Editing a minibinder against PTS sugar transporter subunit IIB

The target is PTS sugar transporter subunit IIB from Lachnospiraceae.

Target sequence: MIRLLRVDDSFLYGKKALLWINATRAKVIVLIDNGLRFDYFAQSLLTMACPPQAELVFLDVEEARAAAGQYRNSREPVLMVAGSFSQLLGLSPSLEGVVRVNVGSVRESSSDELQALKKLREQDMEFEICDLPEDVPVRLE

Starting minibinder, the first working design: MSLKEKHFKLAEEMEKELLEVAKDPKFVKKFIKVFKNPDKFLSDEFAKELKKQVKKDPKLKKKMGEIFQKNEKLIRQYNQEFLKEKLLKN

Backbone model:
Amino acid sequence: MIRLLRVDDSFLYGKKALLWINATRAKVIVLIDNGLRFDYFAQSLLTMACPPQAELVFLDVEEARAAAGQYRNSREPVLMVAGSFSQLLGLSPSLEGVVRVNVGSVRESSSDELQALKKLREQDMEFEICDLPEDVPVRLE
Amino acid sequence: MSLKEKHFKLAEEMEKELLEVAKDPKFVKKFIKVFKNPDKFLSDEFAKELKKQVKKDPKLKKKMGEIFQKNEKLIRQYNQEFLKEKLLKN
């Protein structure tokens, strides 16, 4: 099952990775970003920040759309992070039943990102800003 | 050997290999010092600096990536044990 769906253009690095993976008990972490999918050095840096008991998976939007059902139905807890609202919008048809989205705490968005966020909210997705698990979530209206 | 001793031995081996290809030996010395301290190595600030440095030095980028891939498990284990201990102390 998808324990957390997050949008964060810095993905999961450093202590943020440790804290979120522990809070979700995630065994599989899916990072979704068309740029990151082919940036193998960035993938390596992210991997070294990931606890060794968790598996890190790098997908582009098309791959994530195709695999969404497997992660939604997975027996292992899944933490899913998209690099942008636009990319989340691209895979959202495959995320049936996932209605809550966690957002990194300080991300100013382009006009395209704001449009994607608007469209996601029209699909009844709810967004909350929470940088670390211990933060008090702030509902994004 | 302890996990820390294995990680520090890896750092010594990395320094030797990276100095063979690096355009800027001073950066390699800095990188190794930071690599031994996961709190600094895994900071956003250092990640940005590292990305800038390897962009200028494709041979360094390639060699470093190969070492990271080969030693992924050890590096992940030490980094996480270090961070867990630090967070528990608050």

All structures and effects on binding here are computed predictions, not measurements.

Should F68I be adopted, the target is predicted to be held far more weakly. The binder's F68, in its fifth helix, rests against target F41 and M48. With isoleucine there is no reliable bound pose, which suggests that a shorter, branched side chain cannot replace the ring. The edit is dropped.

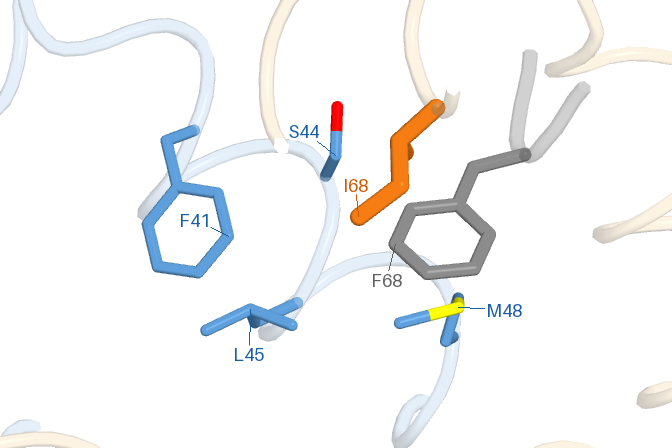
F68I beside target F41, S44, L45 and M48, with the old side chain gray, the new one orange and target residues blue. Each close-up shows one of several predicted models, with close polar atoms joined by dashes; the description keeps to bonds found in a majority of the models.

Scoring F68N suggests far poorer binding to the target. Asparagine offers a small polar amide to the two greasy target side chains that phenylalanine covers, a likely mismatch. The model cannot place this design with confidence, and F68 stays.

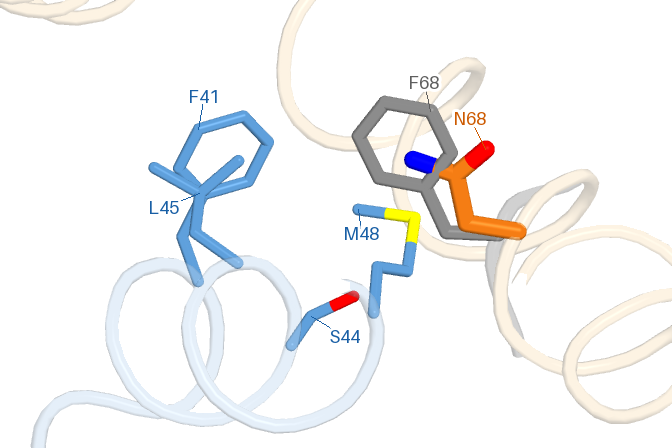
F68N overlaid on the earlier pose, near target F41 and M48.

In silico, F68V should sharply lower affinity. Valine is hydrophobic but small, and again no dependable pose emerges. Together with isoleucine and asparagine, it implies that reaching target F41 and M48 takes a large side chain, perhaps specifically a flat ring. F68 is retained.

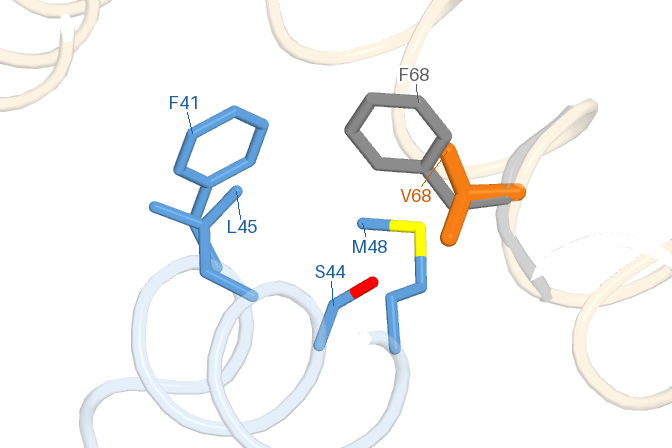
F68V overlaid on the earlier pose, near target F41 and M48.

As for the L42K variant, it is expected to bind far worse. L42, in the binder's third helix, lies against target Y13 and A49. Lysine brings a charge that is probably costly to bury there, and the complex becomes uncertain. Leucine stays.

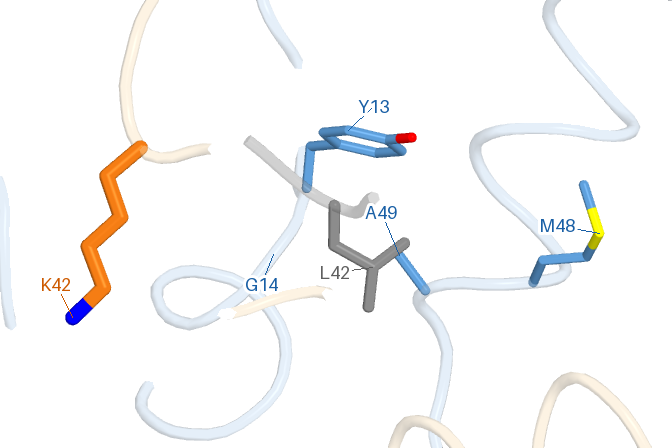
L42K overlaid on the earlier pose, near target Y13, G14, M48 and A49.

If L87H is applied, predicted binding goes up. Near the end of the binder's fifth helix, leucine touches target L18, whereas histidine leans on target K15. Binder L88 takes over the L18 contact, binder L42 gains a backbone-to-backbone hydrogen bond with target G14, and binder D44 forms a salt bridge with target K16. The benefit may come from this wider resettling as much as from histidine itself. L87H joins the working design.

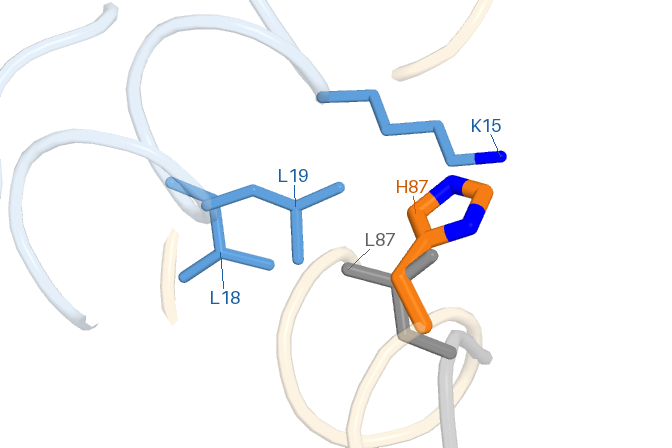
L87H beside target K15, L18 and L19.

Should L42E be adopted, the modelled hold on the target becomes far weaker. In the working design, binder L42 sits against target M48 and A49 while its backbone bonds to G14. Glutamate leaves no trustworthy pose. Since both charges fare badly, this spot probably needs a nonpolar side chain. The edit is discarded.

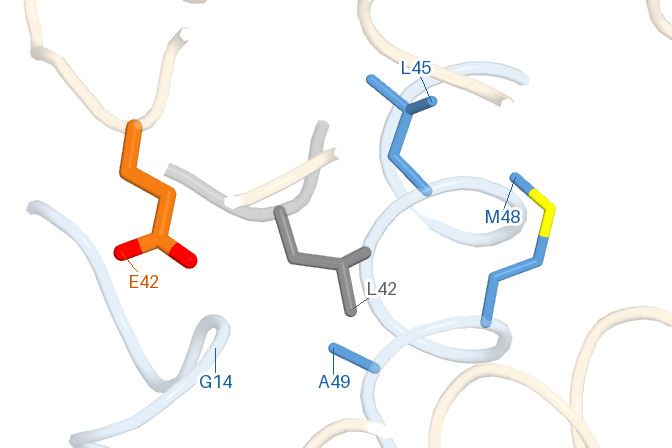
L42E overlaid on the earlier pose, near target G14, L45, M48 and A49.

Scoring N79Y suggests much poorer binding. N79, in the binder's fifth helix, hydrogen bonds to the backbone of target M48, which tyrosine only grazes. Binder F41 gains contacts with target Y13 and L45, but the links to target G14, K16 and L18 that arrived with L87H disappear. That broader shift may be the cost, and N79 stays.

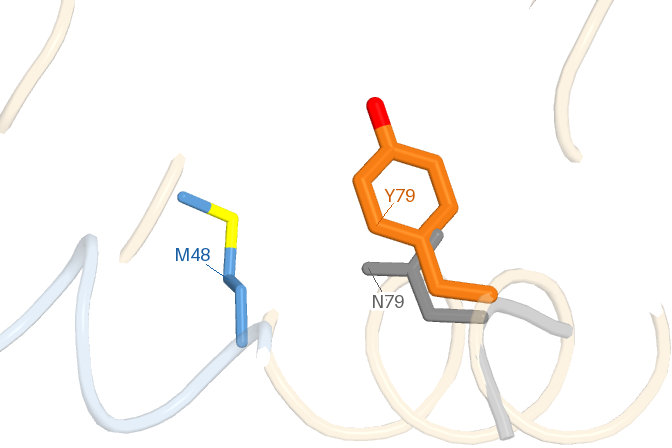
N79Y beside target M48.

In silico, G65E should leave affinity about the same. Glycine, in the binder's fifth helix, hardly reaches target F41, while glutamate lies against it. Binder D44 meanwhile trades its salt bridge with target K16 for a hydrogen bond to target S10. There is evidently room for a side chain, though a charged one may be a poor partner for the ring. The edit is not kept.

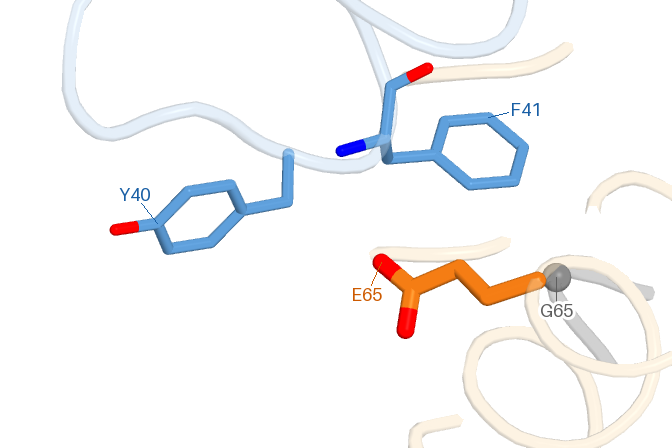
G65E beside target Y40 and F41.

The F41R variant, for its part, is predicted to bind far worse. This is the binder's own F41, in its third helix, which presses on target M48. Arginine swaps a nonpolar ring for a flexible, charged chain that presumably suits methionine poorly, and no convincing pose results. Phenylalanine remains.

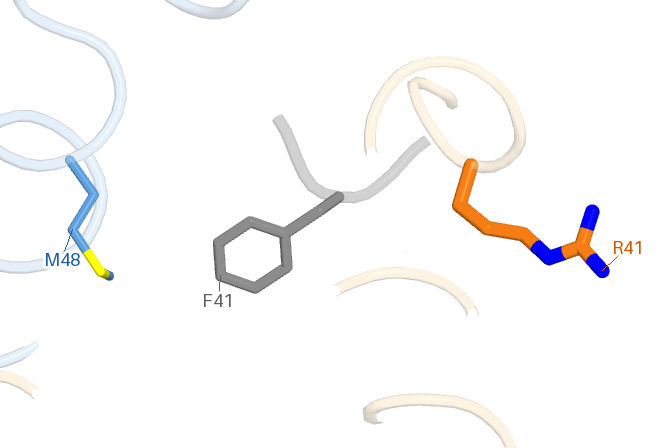
Binder F41R overlaid on the earlier pose, near target M48.

If G65L is applied, computed binding goes up. Where glycine scarcely meets target F41, leucine contacts both that ring and target Y40. The salt bridge from binder D44 to target K16 is lost, so it appears dispensable. Unlike glutamate, leucine gives these aromatic rings a wholly nonpolar partner, a plausible source of the gain. It also generally favors a helix more than glycine does. G65L joins L87H in the working design.

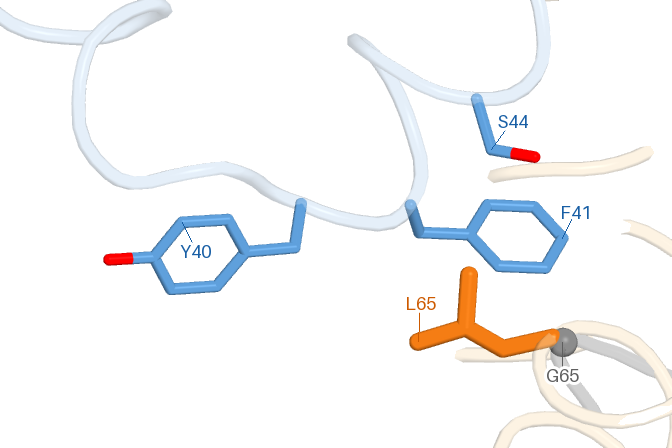
G65L beside target Y40, F41 and S44.

Should L42F be adopted, the target is expected to be held more weakly. Binder L42 now rests on target A49, and phenylalanine reaches G14 and M48 as well. However, binder K51 loses touch with target A42, and binder L88 with target L18. The larger ring may nudge the binder out of place, so extra local contact need not help. Leucine is retained.

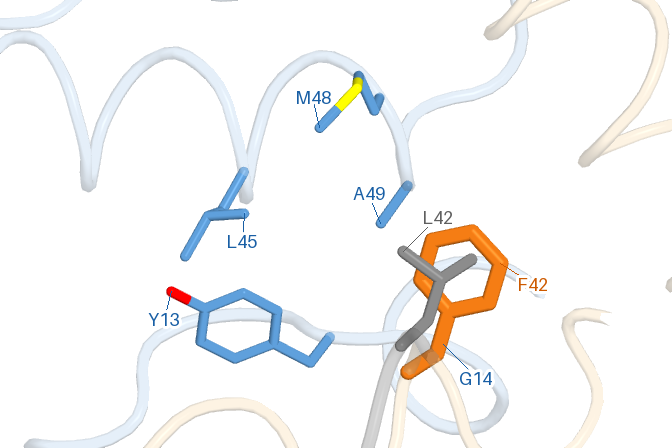
L42F beside target Y13, G14, L45, M48 and A49.

Scoring Q80Y suggests better binding. Glutamine, in the binder's fifth helix, lies on target loop residues P51 and P52. Tyrosine keeps both and extends to target L18. Elsewhere, binder L42 picks up target Y13 and binder L88 picks up target N22, while binder K51 leaves target A42. Aromatic rings often pair well with proline, though the distant changes could also explain the gain. Q80Y enters the working design.

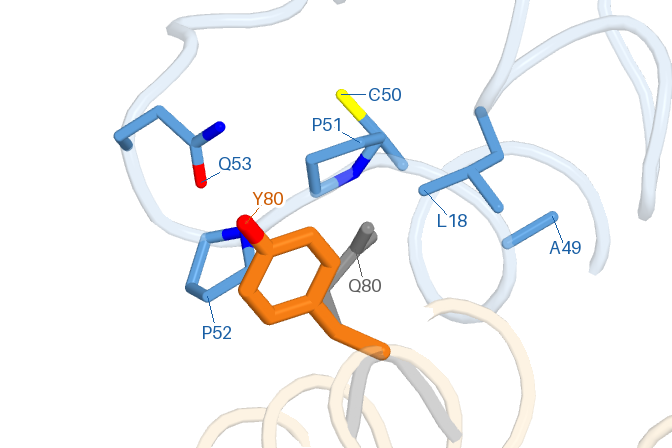
Q80Y beside target L18, A49, C50, P51, P52 and Q53.

In silico, Y80S should barely alter affinity. Serine at binder position 80 still touches target P51 but gives up L18 and P52. That so small a residue does about as well argues against crediting the previous gain to the ring alone, and the contacts do not explain why both outdo glutamine. Y80 stays.

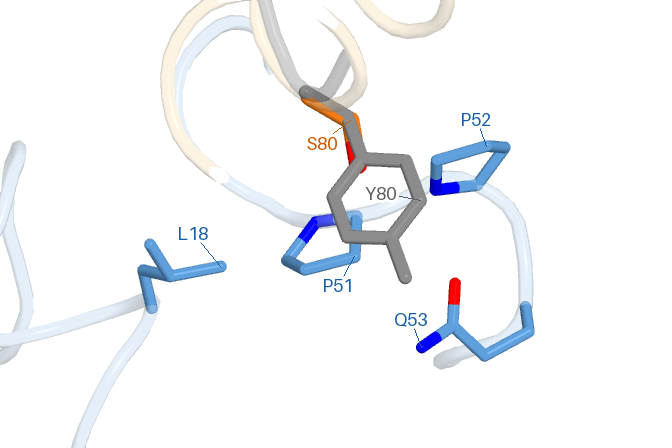
Y80S beside target L18, P51, P52 and Q53.

With the M64L variant, the prediction is about the same binding. Methionine and leucine both lean on target F41 from the binder's fifth helix, so either medium-sized nonpolar chain seems to serve. Binder R76 loses some packing against target T47 at no clear cost. The working design keeps M64.

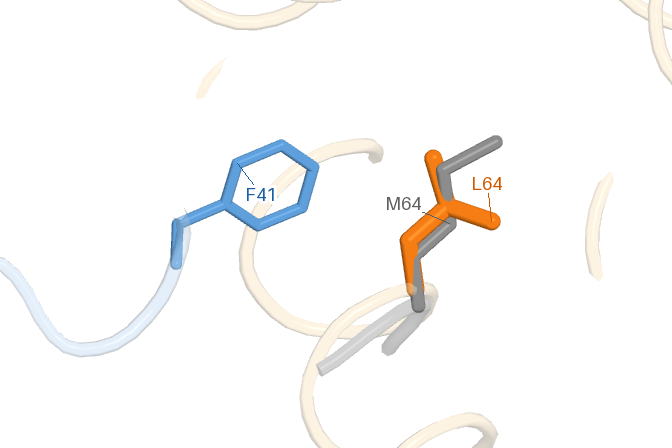
M64L beside target F41.

If E72H is applied, predicted binding stays essentially flat. Glutamate, in the binder's fifth helix, touches target T47, while histidine finds no lasting partner. Binder F68 adds a contact with target S44. Either the changes offset each other or the glutamate contributes little. E72 remains.

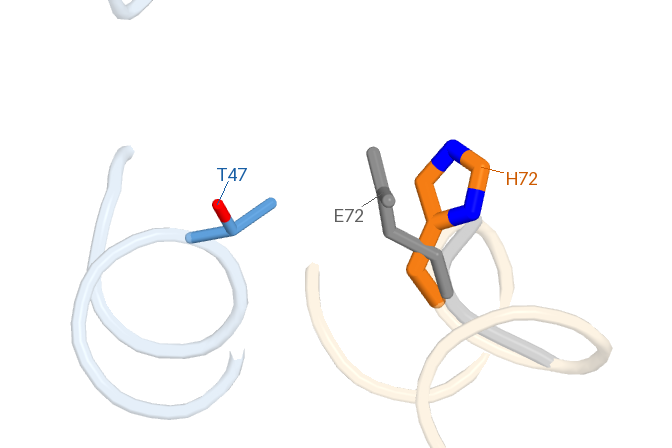
E72H beside target T47.

Should I75M be adopted, the target is modelled as held about equally tightly. Both side chains reach from the binder's fifth helix to target M48, and binder L42 slips off target G14. This position seems to accept a branched or an unbranched hydrophobic chain. The edit is not carried forward.

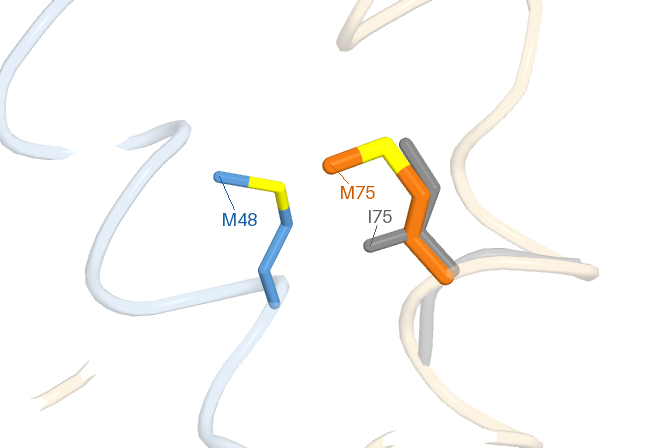
I75M beside target M48.

Scoring N79F suggests roughly unchanged binding. Phenylalanine replaces the hydrogen bond to the backbone of target M48 with packing on that residue. Binder F41 and F68 gain contact with target L45, and F68 with target S44, while binder R76 loses packing on target T47. The hydrogen bond thus looks replaceable, and bulk alone cannot explain the result for N79Y. Tyrosine's hydroxyl may be responsible, although it was tried in an earlier working design. N79 stays.

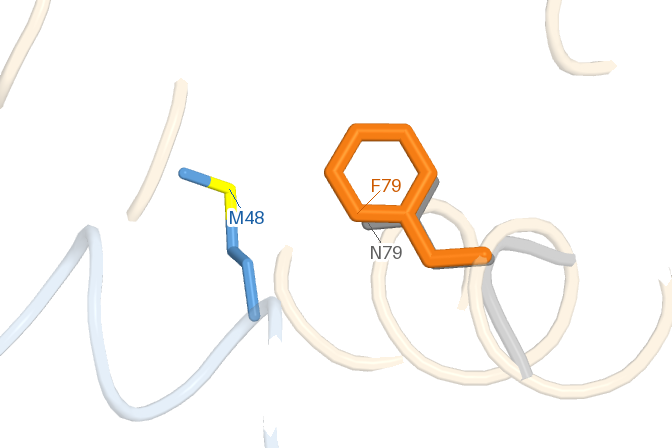
N79F beside target M48.

In silico, Q77E should make little difference to affinity. Glutamine, in the binder's fifth helix, only brushes target P52, and glutamate makes no consistent contact. A position at the rim can probably leave its new charge in water. Q77 is retained.

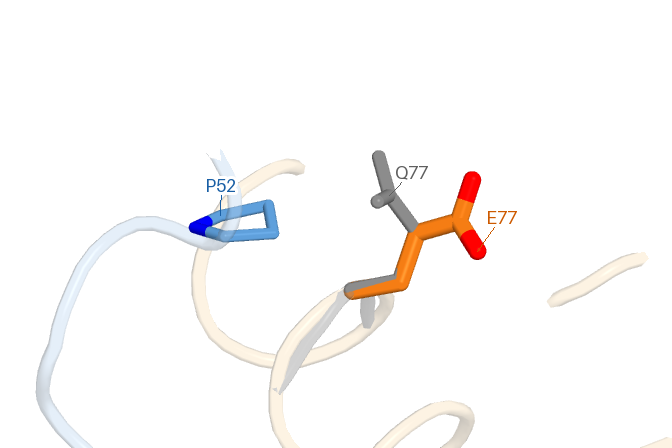
Q77E beside target P52.

The best design overall carries L87H, G65L and Q80Y. It is predicted to bind far better than the starting design, with a confidently modelled interface.

Final sequence: MSLKEKHFKLAEEMEKELLEVAKDPKFVKKFIKVFKNPDKFLSDEFAKELKKQVKKDPKLKKKMLEIFQKNEKLIRQYNYEFLKEKHLKN

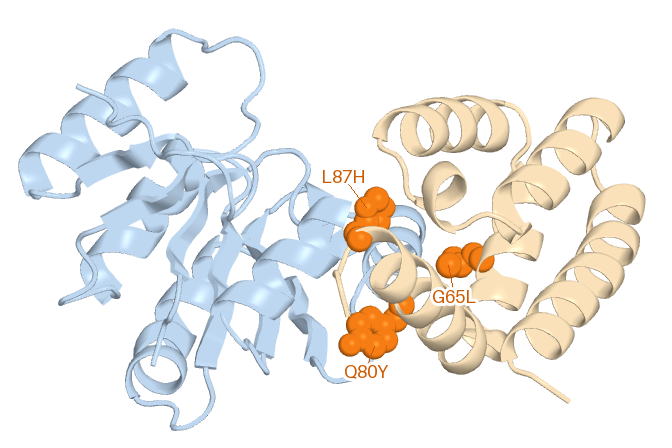
The final complex, with the target pale blue, the binder pale orange and side chains that differ from the start as orange spheres.

The predictions favor a binder that covers the target's helical patch of Y40, F41, L45, M48 and A49 with well-fitted nonpolar side chains. Binder positions 41, 42 and 68 appear to carry the interface: phenylalanine at 41 against target M48, leucine at 42 against target Y13, G14 and A49, and phenylalanine at 68 against target F41 and M48. Leucine at 65 extends this cover to target Y40, while 64 and 75 tolerate similar hydrophobic replacements.

Toward the edge, the predictions favor histidine at binder position 87, beside target K15, and tyrosine or serine at 80, beside target P51. Binder R76 hydrogen bonds to the backbone of target T47, C50, P51 and A54, though no edit tests its importance. Binder positions 72 and 77 look permissive, and 79 accepts asparagine or phenylalanine. The changes to avoid, by these predictions, are a smaller side chain at 68, a charge or a bulky ring at 42, arginine at 41 and tyrosine at 79.